The starting design is a nanobody of 124 residues that meets its target, a DUF1572 domain-containing protein, through its CDR2 and CDR3 loops. All structures and outcomes here are computed predictions, untested by experiment.

Target sequence: MKRTEQIANRFREVILNGVWIANTNYKDQLTSITWHQATTKIESLNTIAALTFHINYYIAGILNVFEGGALEIRDKYSFDLPPITSQKDWEELINTMWNNAQKFANSIEDMPDEDLDKIFVDKKYGTYQRNIEAMIEHSYYHLGQITLIKKMILQSKNKE

Starting nanobody: QVQLQESGGGLVQTGGSLRLSCKASGRTFSRYTMAWSRQAPGKQREFVASISRNGKNAYYSGSVKGRFTVSRDNAKETVYLQMNDLKPEDSAVYYCAASRTVRLYEAVKSAEYWGRGTQVTVSS

Structure prediction before any mutation:
Amino acid sequence: MKRTEQIANRFREVILNGVWIANTNYKDQLTSITWHQATTKIESLNTIAALTFHINYYIAGILNVFEGGALEIRDKYSFDLPPITSQKDWEELINTMWNNAQKFANSIEDMPDEDLDKIFVDKKYGTYQRNIEAMIEHSYYHLGQITLIKKMILQSKNKE
Amino acid sequence: QVQLQESGGGLVQTGGSLRLSCKASGRTFSRYTMAWSRQAPGKQREFVASISRNGKNAYYSGSVKGRFTVSRDNAKETVYLQMNDLKPEDSAVYYCAASRTVRLYEAVKSAEYWGRGTQVTVSS
């Protein structure tokens, strides 16, 4: 299996369809909740919706580079979630994320393996492989937060 | 060398469908991003759609998104354009193009090879 296929499959695993590492993925966790749950604030924690926007922001930014564009994202905007006031708003956000994730993985597979060793945008960002691996790792980090918050929300409904 | 031959054009009524094919001859089809463009009389050539080398990503102009679908079969060395819900403004000569760019939105601009075109006419 090509390096690009292996790393693309690892990315699909965390976002779309895998269970081996975390027993779950973003799609499993997010498609089963309502917009009320996604926007529920527990103390000082980020909401599920905010974390979802945050991960998709980086997926979309890196995907733009894969598609020949510039790296135009900035960390300070990574939590600029537009208001979520309906199930439609919530479903639009997660459906955008699924589409971006599929394109992200497909674009990796379309590269020759040697492109993974090339500089991503600027030397300070390292290689394509480093940035793809970082995206996978960052995605798992926040998946843990989302899973925990979801359990807290569901268990609070069982009090009584 | 790559030669491209479009087929499947014709006359269709508004709301109808057509499927264009572009057959490549040559050895390196899978190394190329493939694209469709079109040109109506008296108008500038317009980007329509492009598809990545592995066929898994596509890019569409705003005027056709949701109505047209580009696909490819690398084993048959053919790219397709399925055109649904056709409108009179879709009438044009449709050209197939091949480019080595990975940038789907630049596939027509950077095209190395072009087909001869196939006429699509959408009547009221």
């Amino acid at each position: 299996m090509k390096r690009t296929e292996q790393i693309a499959n690892r990315f699909r695993e965390v976002i779309l369809n895998g269970v081996w590492i975390a027993n779950t993925n973003y799609k499993d966790q997010l498609t089963s909740i309502t917009w009320h749950q996604a926007t529920t604030k527990i103390e000082s924690l980020n909401t599920i919706a905010a974390l979802t926007f945050h991960i998709n922001y980086y997926i979309a930014g890196i995907l733009n580079v894969f598609e020949g564009g510039a790296l135009e994202i900035r960390d300070k905007y990574s939590f600029d979630l537009p208001p979520i006031t309906s199930q439609k708003d919530w479903e639009e956000l997660i459906n955008t994320m699924w589409n971006n994730a599929q394109k992200f993985a497909n674009s990796i597979e379309d590269m020759p393996d040697e492109d993974l060793d090339k500089i991503f945008v600027d030397k300070k960002y390292g290689t394509y492989q480093r940035n793809i691996e970082a995206m996978i790792e960052h995605s798992y980090y926040h998946l843990g937060q989302i899973t925990l918050i979801k359990k807290m929300i569901l268990q609070s409904k069982n009090k009584e | 060398q790559v030669q491209l031959q479009e087929s499947g054009g014709g006359l269709v009524q508004t709301g109808g469908s057509l499927r264009l094919s572009c057959k490549a001859s040559g050895r390196t089809f899978s190394r190329y991003t493939m694209a469709w463009s079109r040109q109506a009389p008296g108008k500038q050539r317009e980007f329509v759609a492009s598809i990545s080398r592995n066929g898994k990503n596509a890019y569409y102009s705003g005027s056709v998104k949701g109505r047209f679908t580009v696909s490819r079969d690398n084993a048959k060395e053919t790219v397709y354009l399925q055109m649904n819900d056709l409108k009179p403004e879709d009438s044009a000569v449709y050209y197939c193009a091949a480019s080595r760019t990975v940038r789907l939105y630049e596939a027509v601009k950077s095209a190395e090879y072009w087909g001869r075109g196939t006429q699509v006419t959408v009547s009221s």

Numbering runs sequentially along each chain, not by an antibody scheme. In CDR2, R53, N54, K56 and N57 lie against a target helix, bonding with its K103, N106, S107, E109 and D110. In CDR3, R103 and Y105 rest on the target's loop residue G68. Each mutant is compared with the parent, the best design so far.

The first mutant combines R53K and N54H. R53 forms a salt bridge with target D110, and N54 hydrogen-bonds to D110 and the backbone of target N106. With these substitutions, binding is likely to be poorer. No reliable pose emerges. Lysine keeps the charge, so either arginine's shape matters or histidine fits badly in place of asparagine.

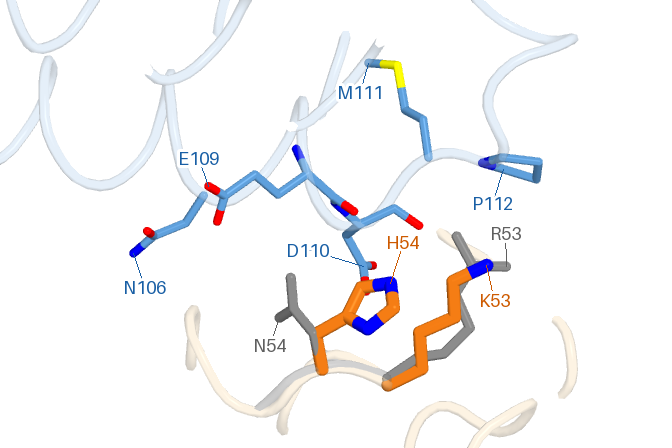
R53K and N54H laid onto the parent's pose near target N106 and D110, with old side chains gray, new ones orange and target residues blue. Throughout, dashed lines are the polar contacts of just the one model drawn; the discussion ignores those that don't recur across predictions.

R53I and N57Q alter the partner of target D110 and an asparagine that hydrogen-bonds to target N106, S107 and the K103 backbone. The pair seems to hurt predicted binding. The complex is left uncertain. Isoleucine cannot form a salt bridge, and glutamine's extra length may misplace its amide.

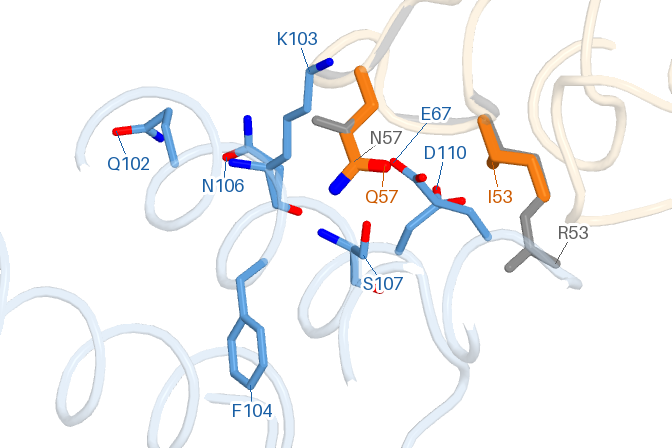
R53I and N57Q laid onto the parent's pose near target K103, N106, S107 and D110.

In CDR3, R103M and Y105S replace the residues lying on target G68, whose backbone also hydrogen-bonds with Y105. The predicted outcome is a decline. No convincing arrangement is found, and the contacts do not reveal which substitution is responsible.

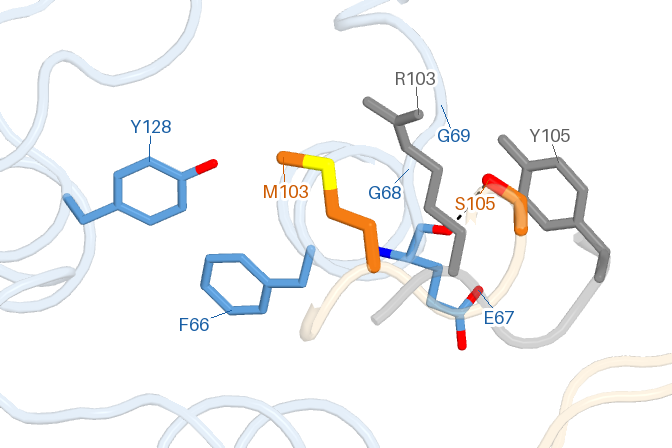
R103M and Y105S beside target F66, E67 and G68.

N57L and Y105Q change a hydrogen-bonding residue in each loop, facing target N106 and S107 in one case and G68 in the other. When they enter the parent, modelled binding declines. Placement is again unreliable. Leucine resembles asparagine in size but has no polar groups, which may suit this polar helix face poorly.

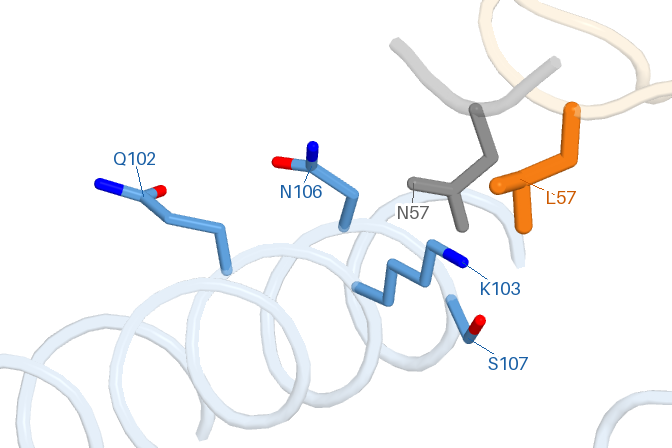
N57L beside target Q102, K103, N106 and S107.

S52D and Y105F replace a serine that grazes target D110 and the tyrosine on target G68. Relative to the parent, they weaken the predicted association. The nanobody finds no clear position. Aspartate may be repelled by D110, though the loss of the tyrosine hydroxyl could also count.

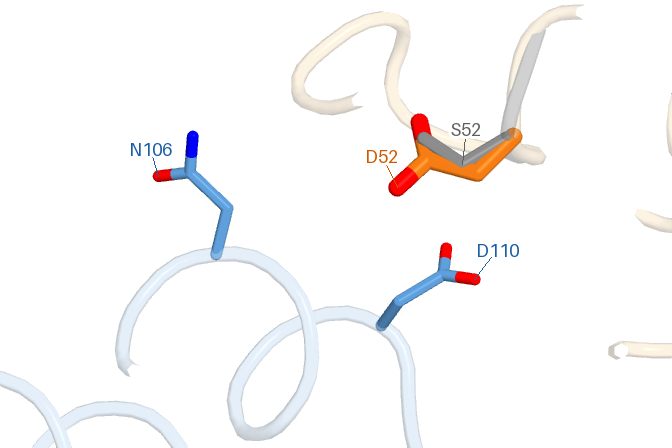
S52D laid onto the parent's pose near target N106 and D110.

S52W comes with K56S. S52 only brushes target D110, while K56 packs on target N106 and forms a salt bridge with E109, despite the like charge of target R12 nearby. If both are changed, binding is expected to be poorer. There is no dependable pose. Tryptophan may crowd the helix, and serine gives up the salt bridge.

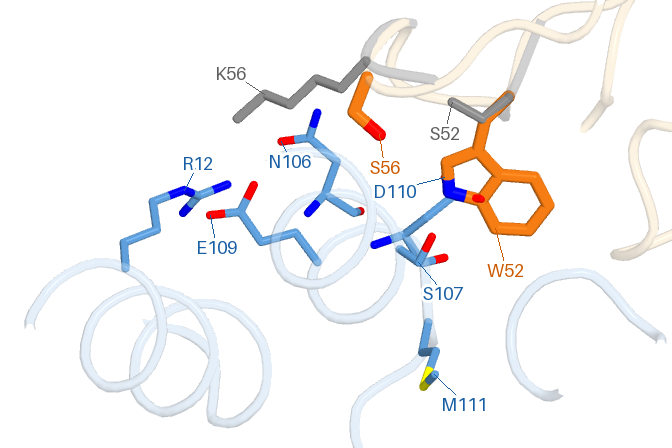
S52W and K56S laid onto the parent's pose near target R12, N106, E109 and D110.

L104I and Y105N change a leucine that scarcely reaches target E67 and the tyrosine bonded to the backbone of target G68. They seem to help predicted binding greatly, and this mutant becomes the parent. I104 now packs on E67. N105 lies against E67 and G68 and hydrogen-bonds to the E67 backbone through both its own backbone and its side chain. In CDR2, N54 gains a further hydrogen bond to target D110. A short amide and a branched neighbor plausibly let CDR3 settle closer to the target's main chain, although their shares cannot be separated here.

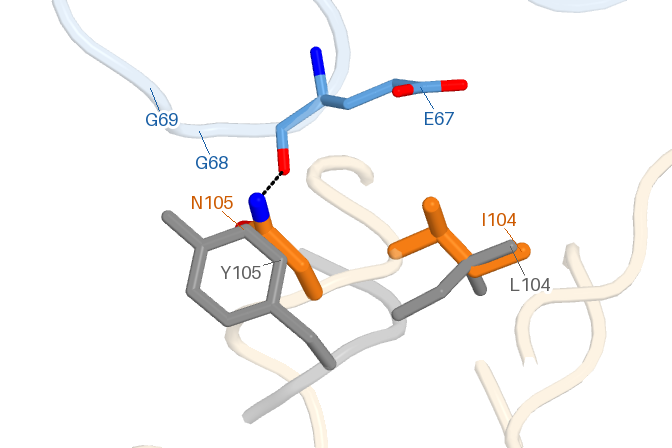
L104I and Y105N beside target E67, G68 and G69.

N57S and V102F act on the asparagine bonded to target K103, N106 and S107, and on a valine in light contact with target F66, D110, P112 and D115. The computed result is a decline. F102 packs on target F66, M111, P112, D115 and Y128, and R53 gains contact with P112. However, S57 only grazes N106, and N105 stops packing on target E67. The added packing apparently does not make up for the lost contacts.

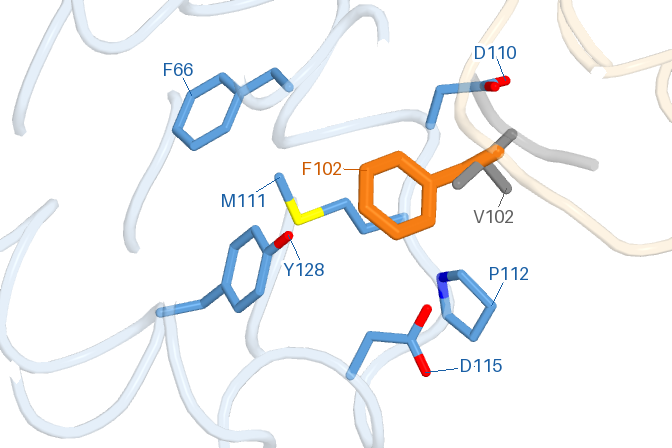
V102F among target F66, M111, P112, D115 and Y128.

K56G and N105D replace the lysine paired with target E109 and the asparagine bonded to the backbone of target E67. On their introduction, predicted binding falls sharply. No trustworthy complex forms. Glycine removes the salt bridge, while aspartate cannot donate a side-chain hydrogen bond and brings a negative charge near E67.

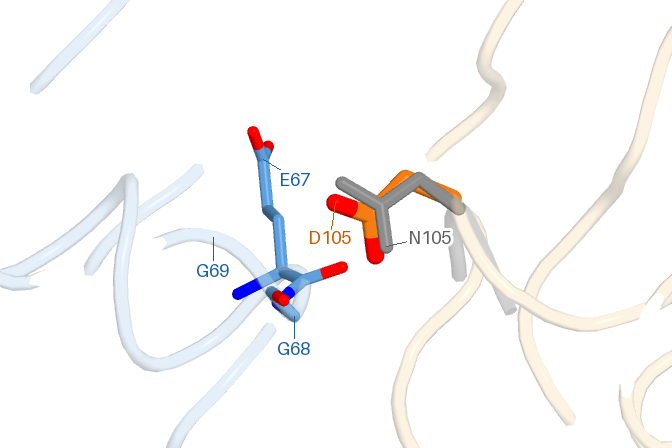
N105D laid onto the parent's pose near target E67, G68 and G69.

R53Q and A58E alter the arginine paired with target D110 and an alanine just within reach of target K103. Compared with the parent, the modelled association is far weaker. The pose becomes uncertain. Glutamine can hydrogen-bond but is neutral, so the lost salt bridge is a plausible cause.

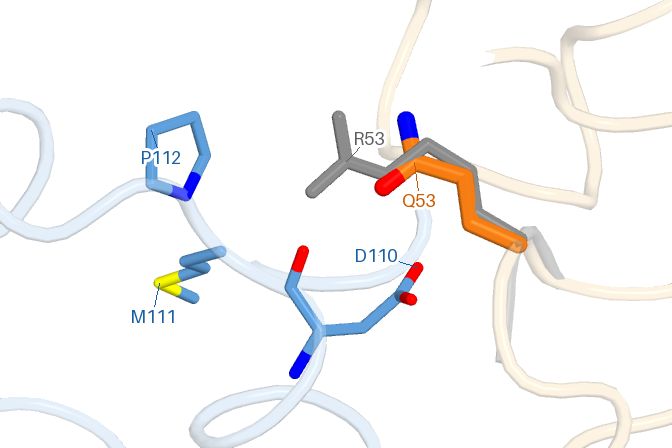
R53Q laid onto the parent's pose near target D110, M111 and P112.

V102L and N105E lengthen the valine loosely touching target F66 and its neighbors, and the asparagine on target E67 and G68. With this pair, binding is likely to be much poorer. The nanobody adopts a different pose, in which L102 packs on target F66 and M111 and its backbone bonds to D115, while E105 has no consistent partner. As with aspartate, an acid at 105 may be unwelcome beside E67.

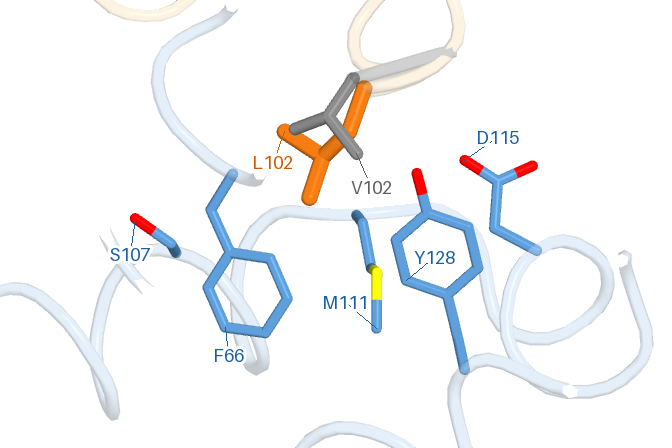
V102L near target F66, M111 and D115, with the parent laid onto the mutant's pose.

S52T and A58E change residues at the edge of the interface, in faint contact with target D110 and K103 respectively. They seem to help predicted binding, and both are carried into a new parent. The contacts do not explain the gain: both remain faint, and R53 even loses the hydrogen bond from its backbone to D110. Since E58 is tolerated here, R53Q looks the likelier cause of the earlier drop.

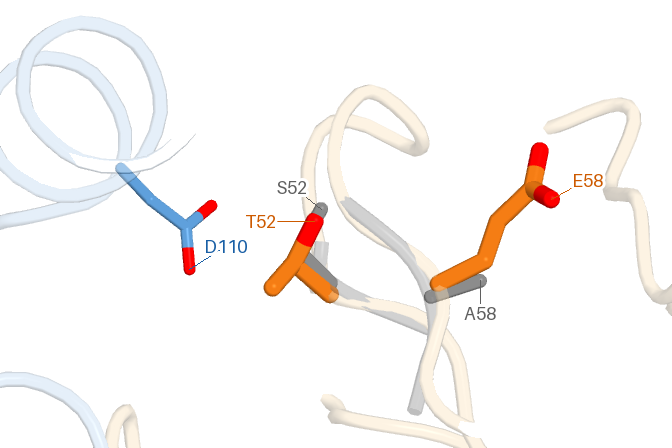
S52T and A58E, with target D110 drawn.

K56Q and R103H replace the partner of target E109 and an arginine that now packs on target E67 and G68. The predicted outcome is a steep decline. No secure placement is found. Both substitutions largely remove positive charge next to a target glutamate, and either could be costly.

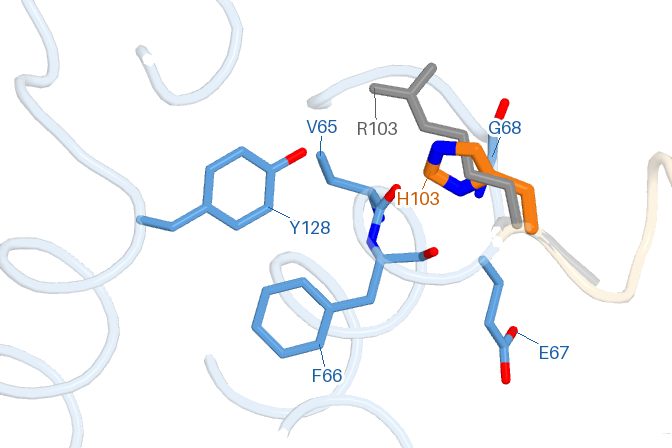
R103H laid onto the parent's pose near target F66, E67 and G68.

E58D shortens the acid that grazes target K103, and I104L undoes the substitution that packs on target E67. When both are introduced, modelled binding holds about steady, and the parent is kept. D58 forms a salt bridge with K103, while L104 hardly touches E67. The nanobody's T52 and V102 gain packing on target D110, and Y59 on E67, but N54 loses its hold on D110. Gains and losses seem to cancel. That leucine can return hints that N105 contributed more than I104 to the earlier improvement.

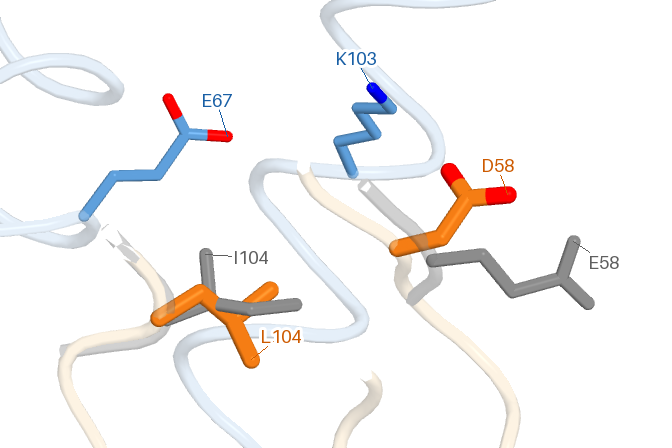
E58D and I104L beside target K103 and E67.

R53L and Y59I replace the arginine on target D110 and a tyrosine with no lasting target contact. Relative to the parent, they greatly weaken the predicted association. No reliable pose remains. As with isoleucine and glutamine at 53, leucine leaves D110 without this charged partner, though Y59I may contribute.

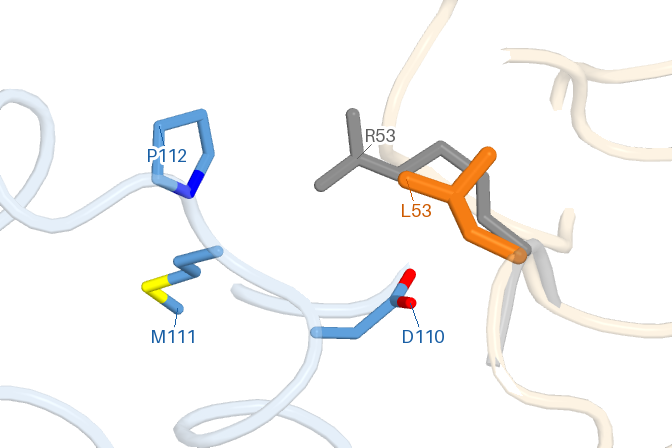
R53L laid onto the parent's pose near target D110, M111 and P112.

N54Q and R103Y change the asparagine hydrogen-bonded to target D110 and the arginine on target E67 and G68. If they are made, binding is expected to be far poorer. The complex is poorly defined. Glutamine may overreach D110, and tyrosine offers no charge to complement E67.

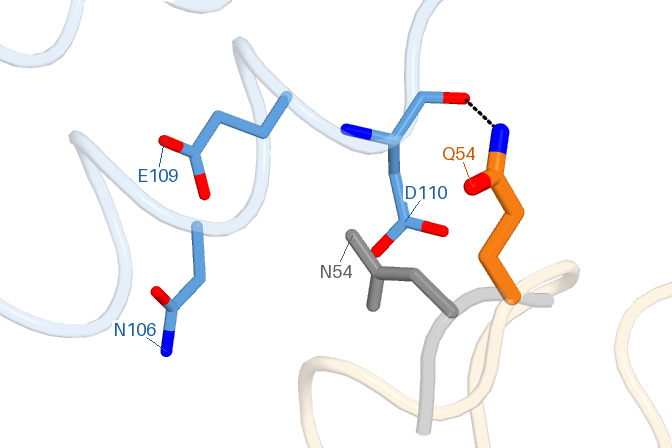
N54Q beside target N106, E109 and D110.

The best design overall carries S52T, A58E, L104I and Y105N. It is predicted to bind far better than the start, and its modelled interface is moderately confident.

Best design: QVQLQESGGGLVQTGGSLRLSCKASGRTFSRYTMAWSRQAPGKQREFVASITRNGKNEYYSGSVKGRFTVSRDNAKETVYLQMNDLKPEDSAVYYCAASRTVRINEAVKSAEYWGRGTQVTVSS

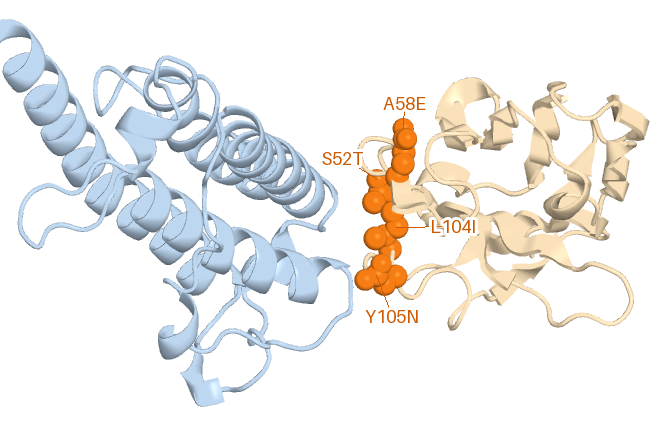
The whole final complex, with the target pale blue, the nanobody pale orange and side chains that differ from the start as orange spheres.

The predictions favor a binder that holds two polar patches of this target. On the helix, CDR2 does best with arginine at 53 for target D110, lysine at 56 for E109, and short amides at 54 and 57 to hydrogen-bond with D110, N106, S107 and the K103 backbone. At target E67 and G68, CDR3 does best with arginine at 103, isoleucine or leucine at 104, and asparagine at 105 bonding to the main chain. At the edge, a small neutral residue at 52 and an acid at 58 suit the modelled interface.

The predictions argue against replacing the nanobody's R53, K56 or R103, resizing N54 or N57, or placing acids at 52 or 105 beside the target's own. Larger hydrophobic residues at 102 add packing but appear only in mutants that fare worse. Because every substitution comes with a partner, these preferences are inferences from pairs.